The target is a DUF7793 domain-containing protein from Oceanospirillales: MAMGDRPVSWLTEDGILCHDLTGYRHLSMDLIRYLSRQHVLLTDGRPARVMVLADDLLTVDFEVQLFASRAWVSKLIASLAVVCHSFVIQHLTSMFISYHAPSYPVRVFTCRQEAEDWSRSVTEPDKR

The starting binder is a nanobody (VHH), numbered sequentially along its chain: QVQLQESGGGLVQPGGSLRLSCAASGDISGIFLNGWYRQAPGHQRELVAVKMDDEYTDYTESVKGRFTISRDNARKMVYLQMNSLKPEDTAVYYCNAVSLSGGSSLSGREKYWGQGTQVTVSS

Co-folded model of the target and the binder:
């Protein structure tokens, strides 16, 4: 992906919303807002199981963690799988789960296939 | 059931302003997301602005600082204030709304669209 391009986002046939953050070292408020707009565009505002490819990511703004913990976010995120090998991001994700207690399941993986399998296994929140 | 109708489009010169309105009929109490989209001839429809409840508002980068989405629940209206208009803003503009129907599945969530209003920016 050329420098200055946006991250690639797509919706799989079975409804997993994927964000590929390859080449992004920092998750800023501008980036998370862009990803949120992609979410709305790709899902027509529906909740989705989300997978983020974050192998190059090194830092996450505190404001982004607050953003991700807001109550309205749970109306869009059914589950969050984070794929990364970064020790720092794995620990930040664990701390996010512990301190902010999001209402949606969050897990970290080092293997994309395991993240996809887990995402498919998450029970839909709607019983109708 | 909700029906949406856009109005307020028209012809305007570059640098001008327009205010688009999206009138809703029906029960809007379950609406948690309102959006504005636009589609120019030969282009895919793009998201312009989104508002989720009173907690989150965002815009595509090409309109940030120029466009403002707002909602008036008492009047059942959603607005898009468009300032500093440019020729590249020329498009049909659509409003949409998404509801949290009580207990609906991910696949059953209700979404509503208007029929569109034309905005043309030219000398």

The site on the target combines helical residues, including Arg33, Arg37, Val40, Phe67, Trp72, Lys75 and Leu76, with loop residues such as Asp44, Pro47, Arg70 and Glu124. All structures and effects on binding described here are computed by a model, not measured. Each design is made from, and compared with, the reference, meaning the best design so far.

## Design 1

What does F32I + G102P do to the starting binder? The pair is predicted to be severely damaging. Originally, Phe32 in CDR1 rests against the target's Lys75, while Gly102 in CDR3 has no consistent contact. The mutant cannot be placed reliably on the target, and the two mutations' effects cannot be separated.

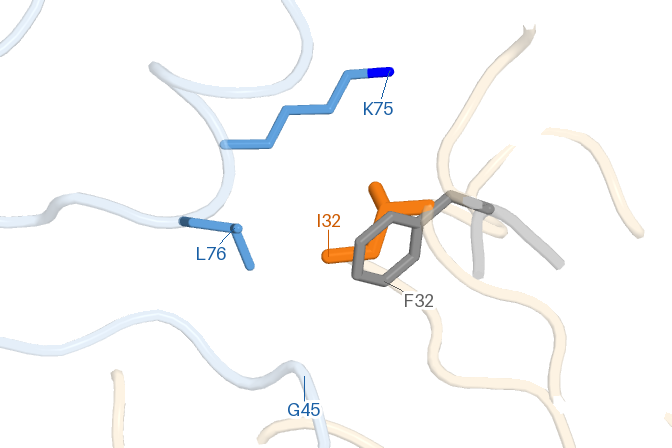
F32I is shown near target Gly45, Lys75 and Leu76, with the old side chain gray, the new one orange and target residues blue. In every panel, a dashed line is a polar contact in that particular model; a bond that most other predictions lack is treated as absent in the text.

## Design 2

How does Y56I fare in CDR2? It is predicted to be highly damaging. The binder's Tyr56 lies against the target's Phe67 and Trp72, and with isoleucine no dependable binding arrangement emerges. A branched aliphatic group may be a poor substitute for a flat ring beside these aromatics.

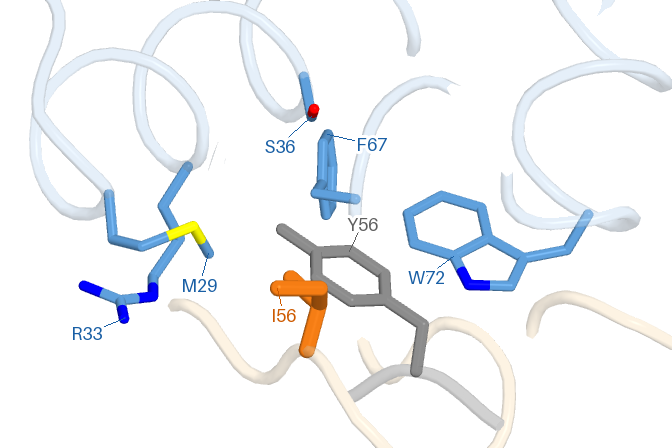
Y56I is shown with target Met29, Arg33, Ser36, Phe67 and Trp72.

## Design 3

What about Y56V? This too is predicted to be severely damaging, and the binder's placement is uncertain. Valine is shorter than isoleucine and probably cannot cover the target's Phe67 and Trp72 as tyrosine does.

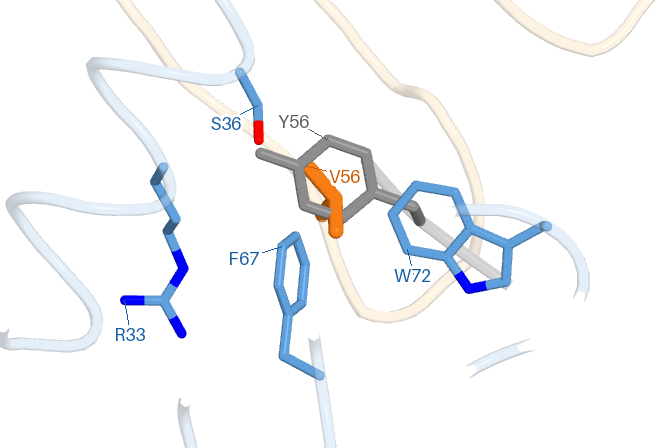
Y56V is shown with target Arg33, Ser36, Phe67 and Trp72.

## Design 4

What follows from Y56F? The mutation is predicted to be tolerated, leaving the reference unchanged. Phe56 keeps the contacts with the target's Phe67 and Trp72 and adds Ser36. Elsewhere, binder Asp58 gains a salt bridge to target Arg33, and binder Arg109 a hydrogen bond to the target's Gly45 backbone, without a net benefit. The ring appears to matter more than its hydroxyl.

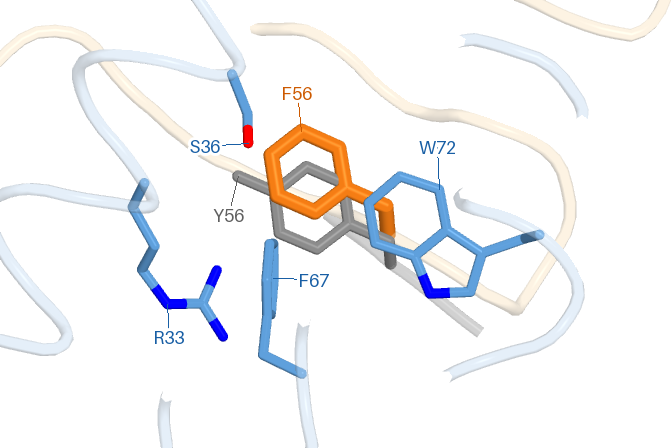
Y56F is shown with target Arg33, Ser36, Phe67 and Trp72.

## Design 5

How does CDR3 respond to G102L? The prediction is that it is damaging. The binder's Gly102 has no lasting contact to lose, and the mutant yields no trustworthy complex, so contacts offer no explanation. Perhaps the loop needs glycine's backbone freedom.

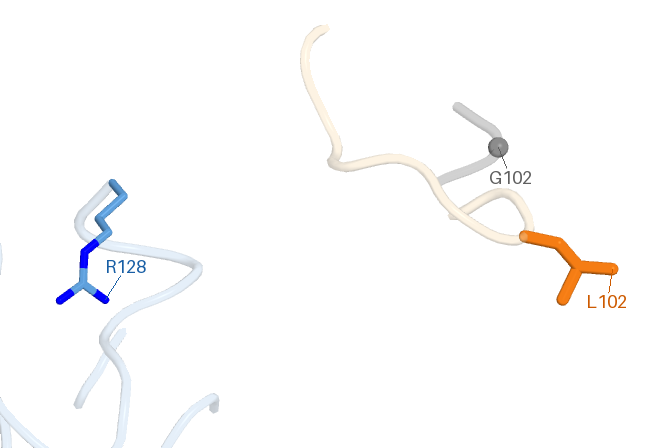
G102L is shown with target Arg128.

## Design 6

What is the effect of S105I? It is predicted to be damaging. Ser105 in CDR3 touches the target's Asp126 and makes a backbone hydrogen bond to it, whereas the mutant has no reliable placement. A bulky nonpolar group may sit poorly beside the target's charged tail.

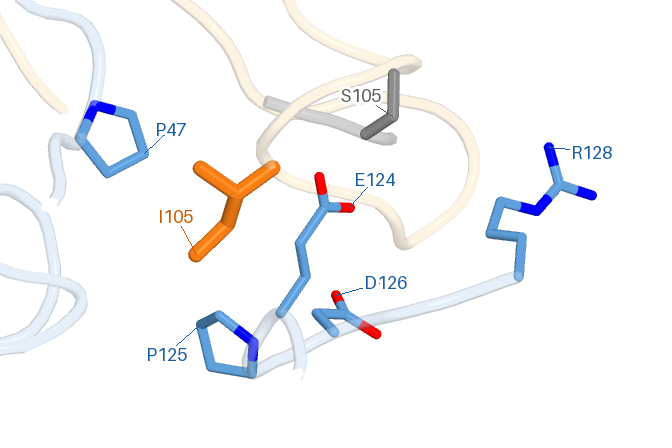
S105I is shown with target Pro47, Glu124, Pro125, Asp126 and Arg128.

## Design 7

How does G102I compare with the reference? It is predicted to be damaging, and the modelled complex is again uncertain. Leucine, isoleucine and proline all restrict the backbone more than glycine does, which could explain the results at binder position 102, although proline is never tested alone.

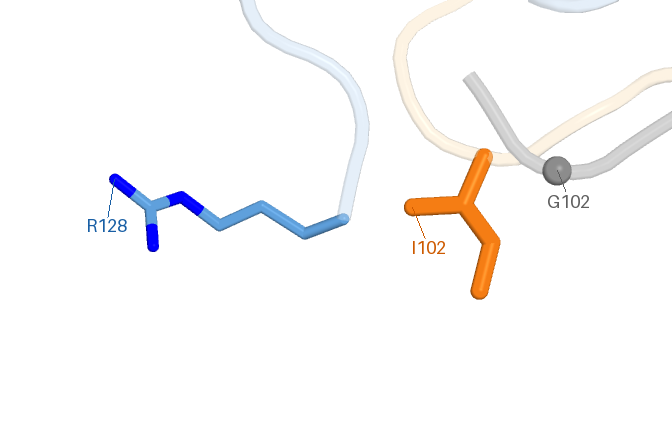
G102I is shown with target Arg128.

## Design 8

What happens with L106W + R109W in CDR3? The pair is predicted to be advantageous and becomes the reference. Leu106 touches the target's Pro47 and Glu124, and Trp106 extends this to Arg49, Ala78 and Thr123. Trp109 retains Arg109's contact with target Pro47 and leans on Lys75 instead of hydrogen bonding to its backbone. Broad rings plausibly bury more surface around the proline, but neither mutation can be credited alone.

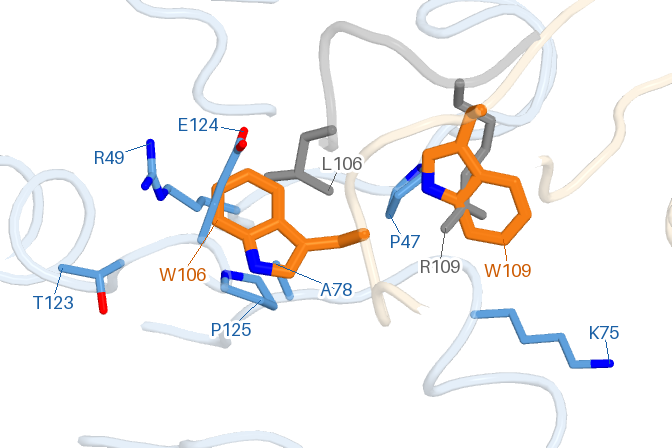
L106W + R109W is shown, with the old binder laid onto the new pose, beside target Pro47, Arg49, Lys75, Ala78, Thr123, Glu124 and Pro125.

## Design 9

How does Y56M perform on this new reference? It is predicted to be severely damaging. Met56 still meets the target's Phe67 and Trp72 and adds Arg33 and Ser36, while binder Phe32 reaches target Leu76 and binder Asp53 hydrogen bonds to Trp72. However, the salt bridges from binder Arg45 to target Asp44 and binder Asp53 to target Lys75 disappear, as does binder Glu55's contact with Trp72. A flexible chain may fail to position CDR2 as a rigid ring does.

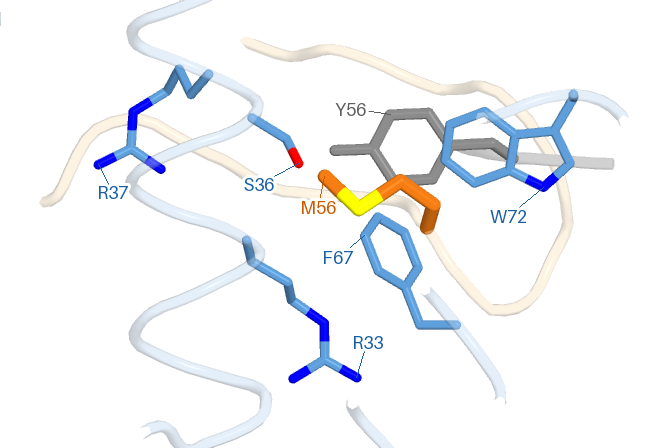
Y56M is shown with target Arg33, Ser36, Arg37, Phe67 and Trp72.

## Design 10

What does E55M + D58N do in CDR2? Together they are predicted to be highly damaging, with no credible placement on the target. In the reference, Glu55 pairs with the target's Arg70 and touches Trp72, while Asp58 forms salt bridges to Arg33 and Arg37. Removing both negative charges from an arginine-rich surface is a likely cause, though each mutation's share is unknown.

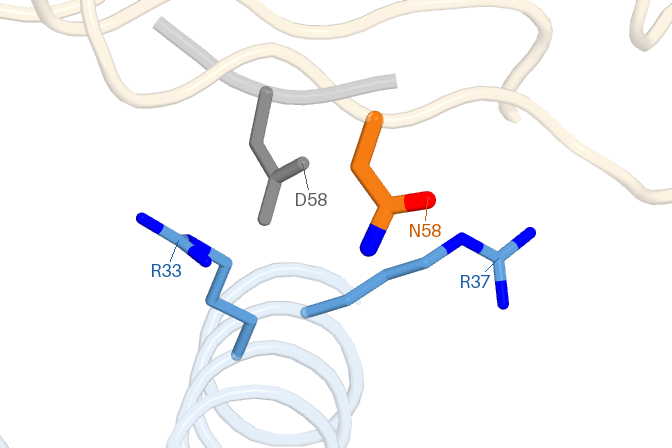
D58N is shown with target Arg33 and Arg37.

## Design 11

What does Y56F do now that the binder carries Trp106 and Trp109? Here it is predicted to be advantageous and is carried forward. Phe56 preserves the contacts with the target's Phe67 and Trp72 and adds Arg33 and Ser36, while binder Tyr59 regains the starting design's backbone hydrogen bond to target Arg37. Losing the hydroxyl may let the ring settle more snugly. Since the same mutation is merely tolerated in design 4, its value seems to depend on the rest of the binder.

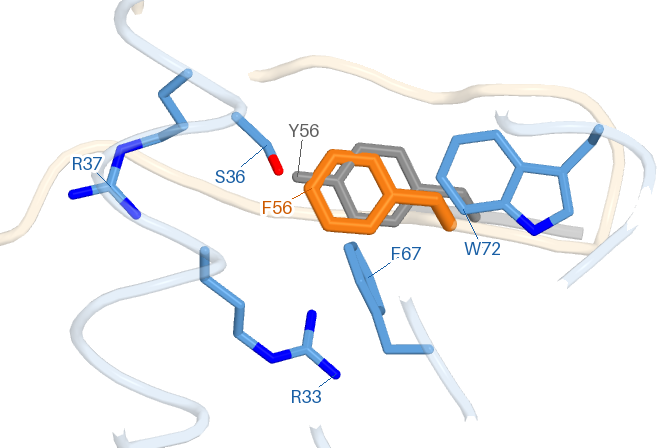
Y56F is shown with target Arg33, Ser36, Arg37, Phe67 and Trp72.

## Design 12

What comes of E55P? The model predicts it to be damaging. The binder's Glu55 has a salt bridge to target Arg70 and contact with Trp72, but Pro55 only grazes Arg70. New contacts from binder Phe32 to target Leu76 and from binder Ser107's backbone to target Glu124 do not compensate. The lost charge probably matters, and proline may also strain the turn.

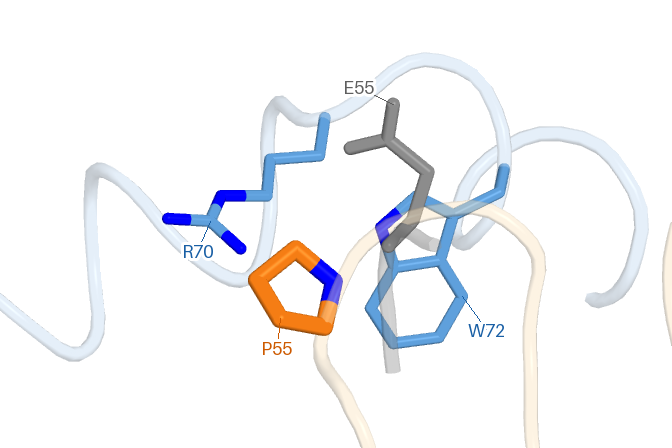
E55P is shown with target Arg70 and Trp72.

## Design 13

How does L33I + F56S fare? This combination is predicted to be severely damaging. In CDR1, position 33 trades the target's Val40 for Leu76, and Ser56 replaces the ring's broad packing with a hydrogen bond to target Trp72. Binder Phe32 gains Leu76, but binder Leu47 and Val50 lose Val40, and Met52 loses Leu76. Ring loss fits the earlier results at position 56, although L33I may contribute.

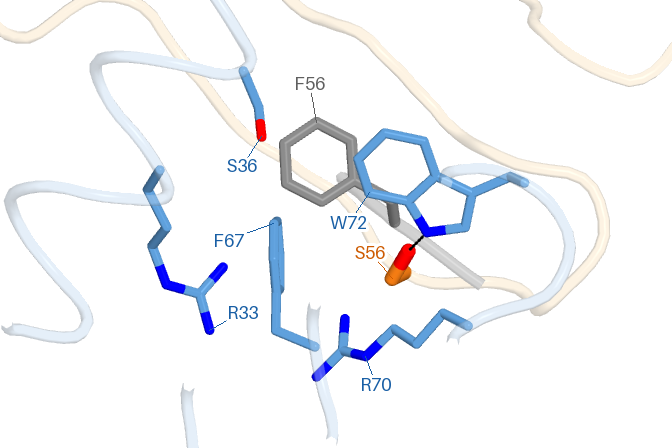
F56S is shown with target Arg33, Ser36, Phe67, Arg70 and Trp72.

## Design 14

What is the effect of M52Y in CDR2? It is predicted to be advantageous and joins the reference. Like methionine, Tyr52 contacts the target's Trp72 and Leu76, and its ring may fill that space more firmly. Binder Phe32 reaches Leu76, while binder Val50 loses target Val40. Binder Asp54 takes over from Glu55, forming a salt bridge to target Arg70 and a hydrogen bond to Trp72, which suggests that a nearby acid matters more than its exact position.

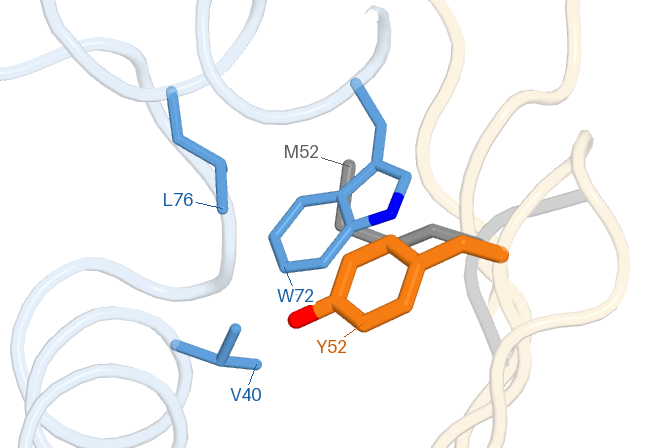
M52Y is shown with target Val40, Trp72 and Leu76.

## Design 15

What does W106F change? It is predicted to be tolerated, with no clear gain, so the reference keeps Trp106. Phe106 holds on to the target's Pro47, Ala78 and Glu124 but gives up Arg49 and Pro125, and binder Glu61 loses its salt bridge to target Arg6. A smaller ring apparently covers the essential part of this patch.

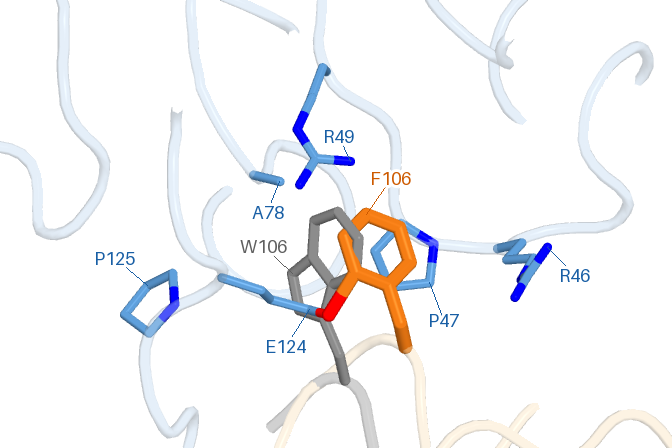
W106F is shown with target Arg46, Pro47, Arg49, Ala78, Glu124 and Pro125.

## What the target wants

The best overall is design 14, carrying M52Y + Y56F + L106W + R109W. It is predicted to be far better than the starting binder, and its interface is modelled with confidence: QVQLQESGGGLVQPGGSLRLSCAASGDISGIFLNGWYRQAPGHQRELVAVKYDDEFTDYTESVKGRFTISRDNARKMVYLQMNSLKPEDTAVYYCNAVSLSGGSSWSGWEKYWGQGTQVTVSS

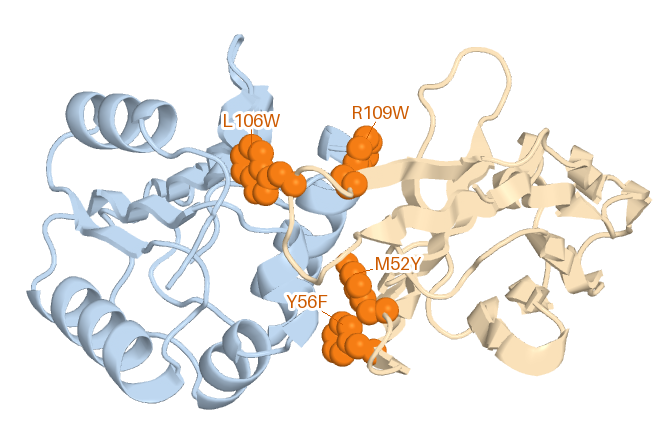
The whole final complex is shown with the target pale blue, the binder pale orange and side chains that differ from the start as orange spheres.

The predictions favor aromatic side chains on two patches. In CDR2, binder position 56 needs a ring against the target's Phe67 and Trp72, preferably phenylalanine in the improved background, and tyrosine suits position 52 beside Trp72 and Leu76. In CDR3, tryptophans at 106 and 109 are favored as a pair around target Pro47, with phenylalanine also acceptable at 106.

The predictions also favor keeping CDR2 acidic, with Asp58 facing the target's Arg33 and Arg37 and Asp54 or Glu55 facing Arg70. They argue against nonaromatic residues at binder position 56, bulky replacements for Gly102, isoleucine at 105, proline at 55, and neutralizing Glu55 and Asp58 together.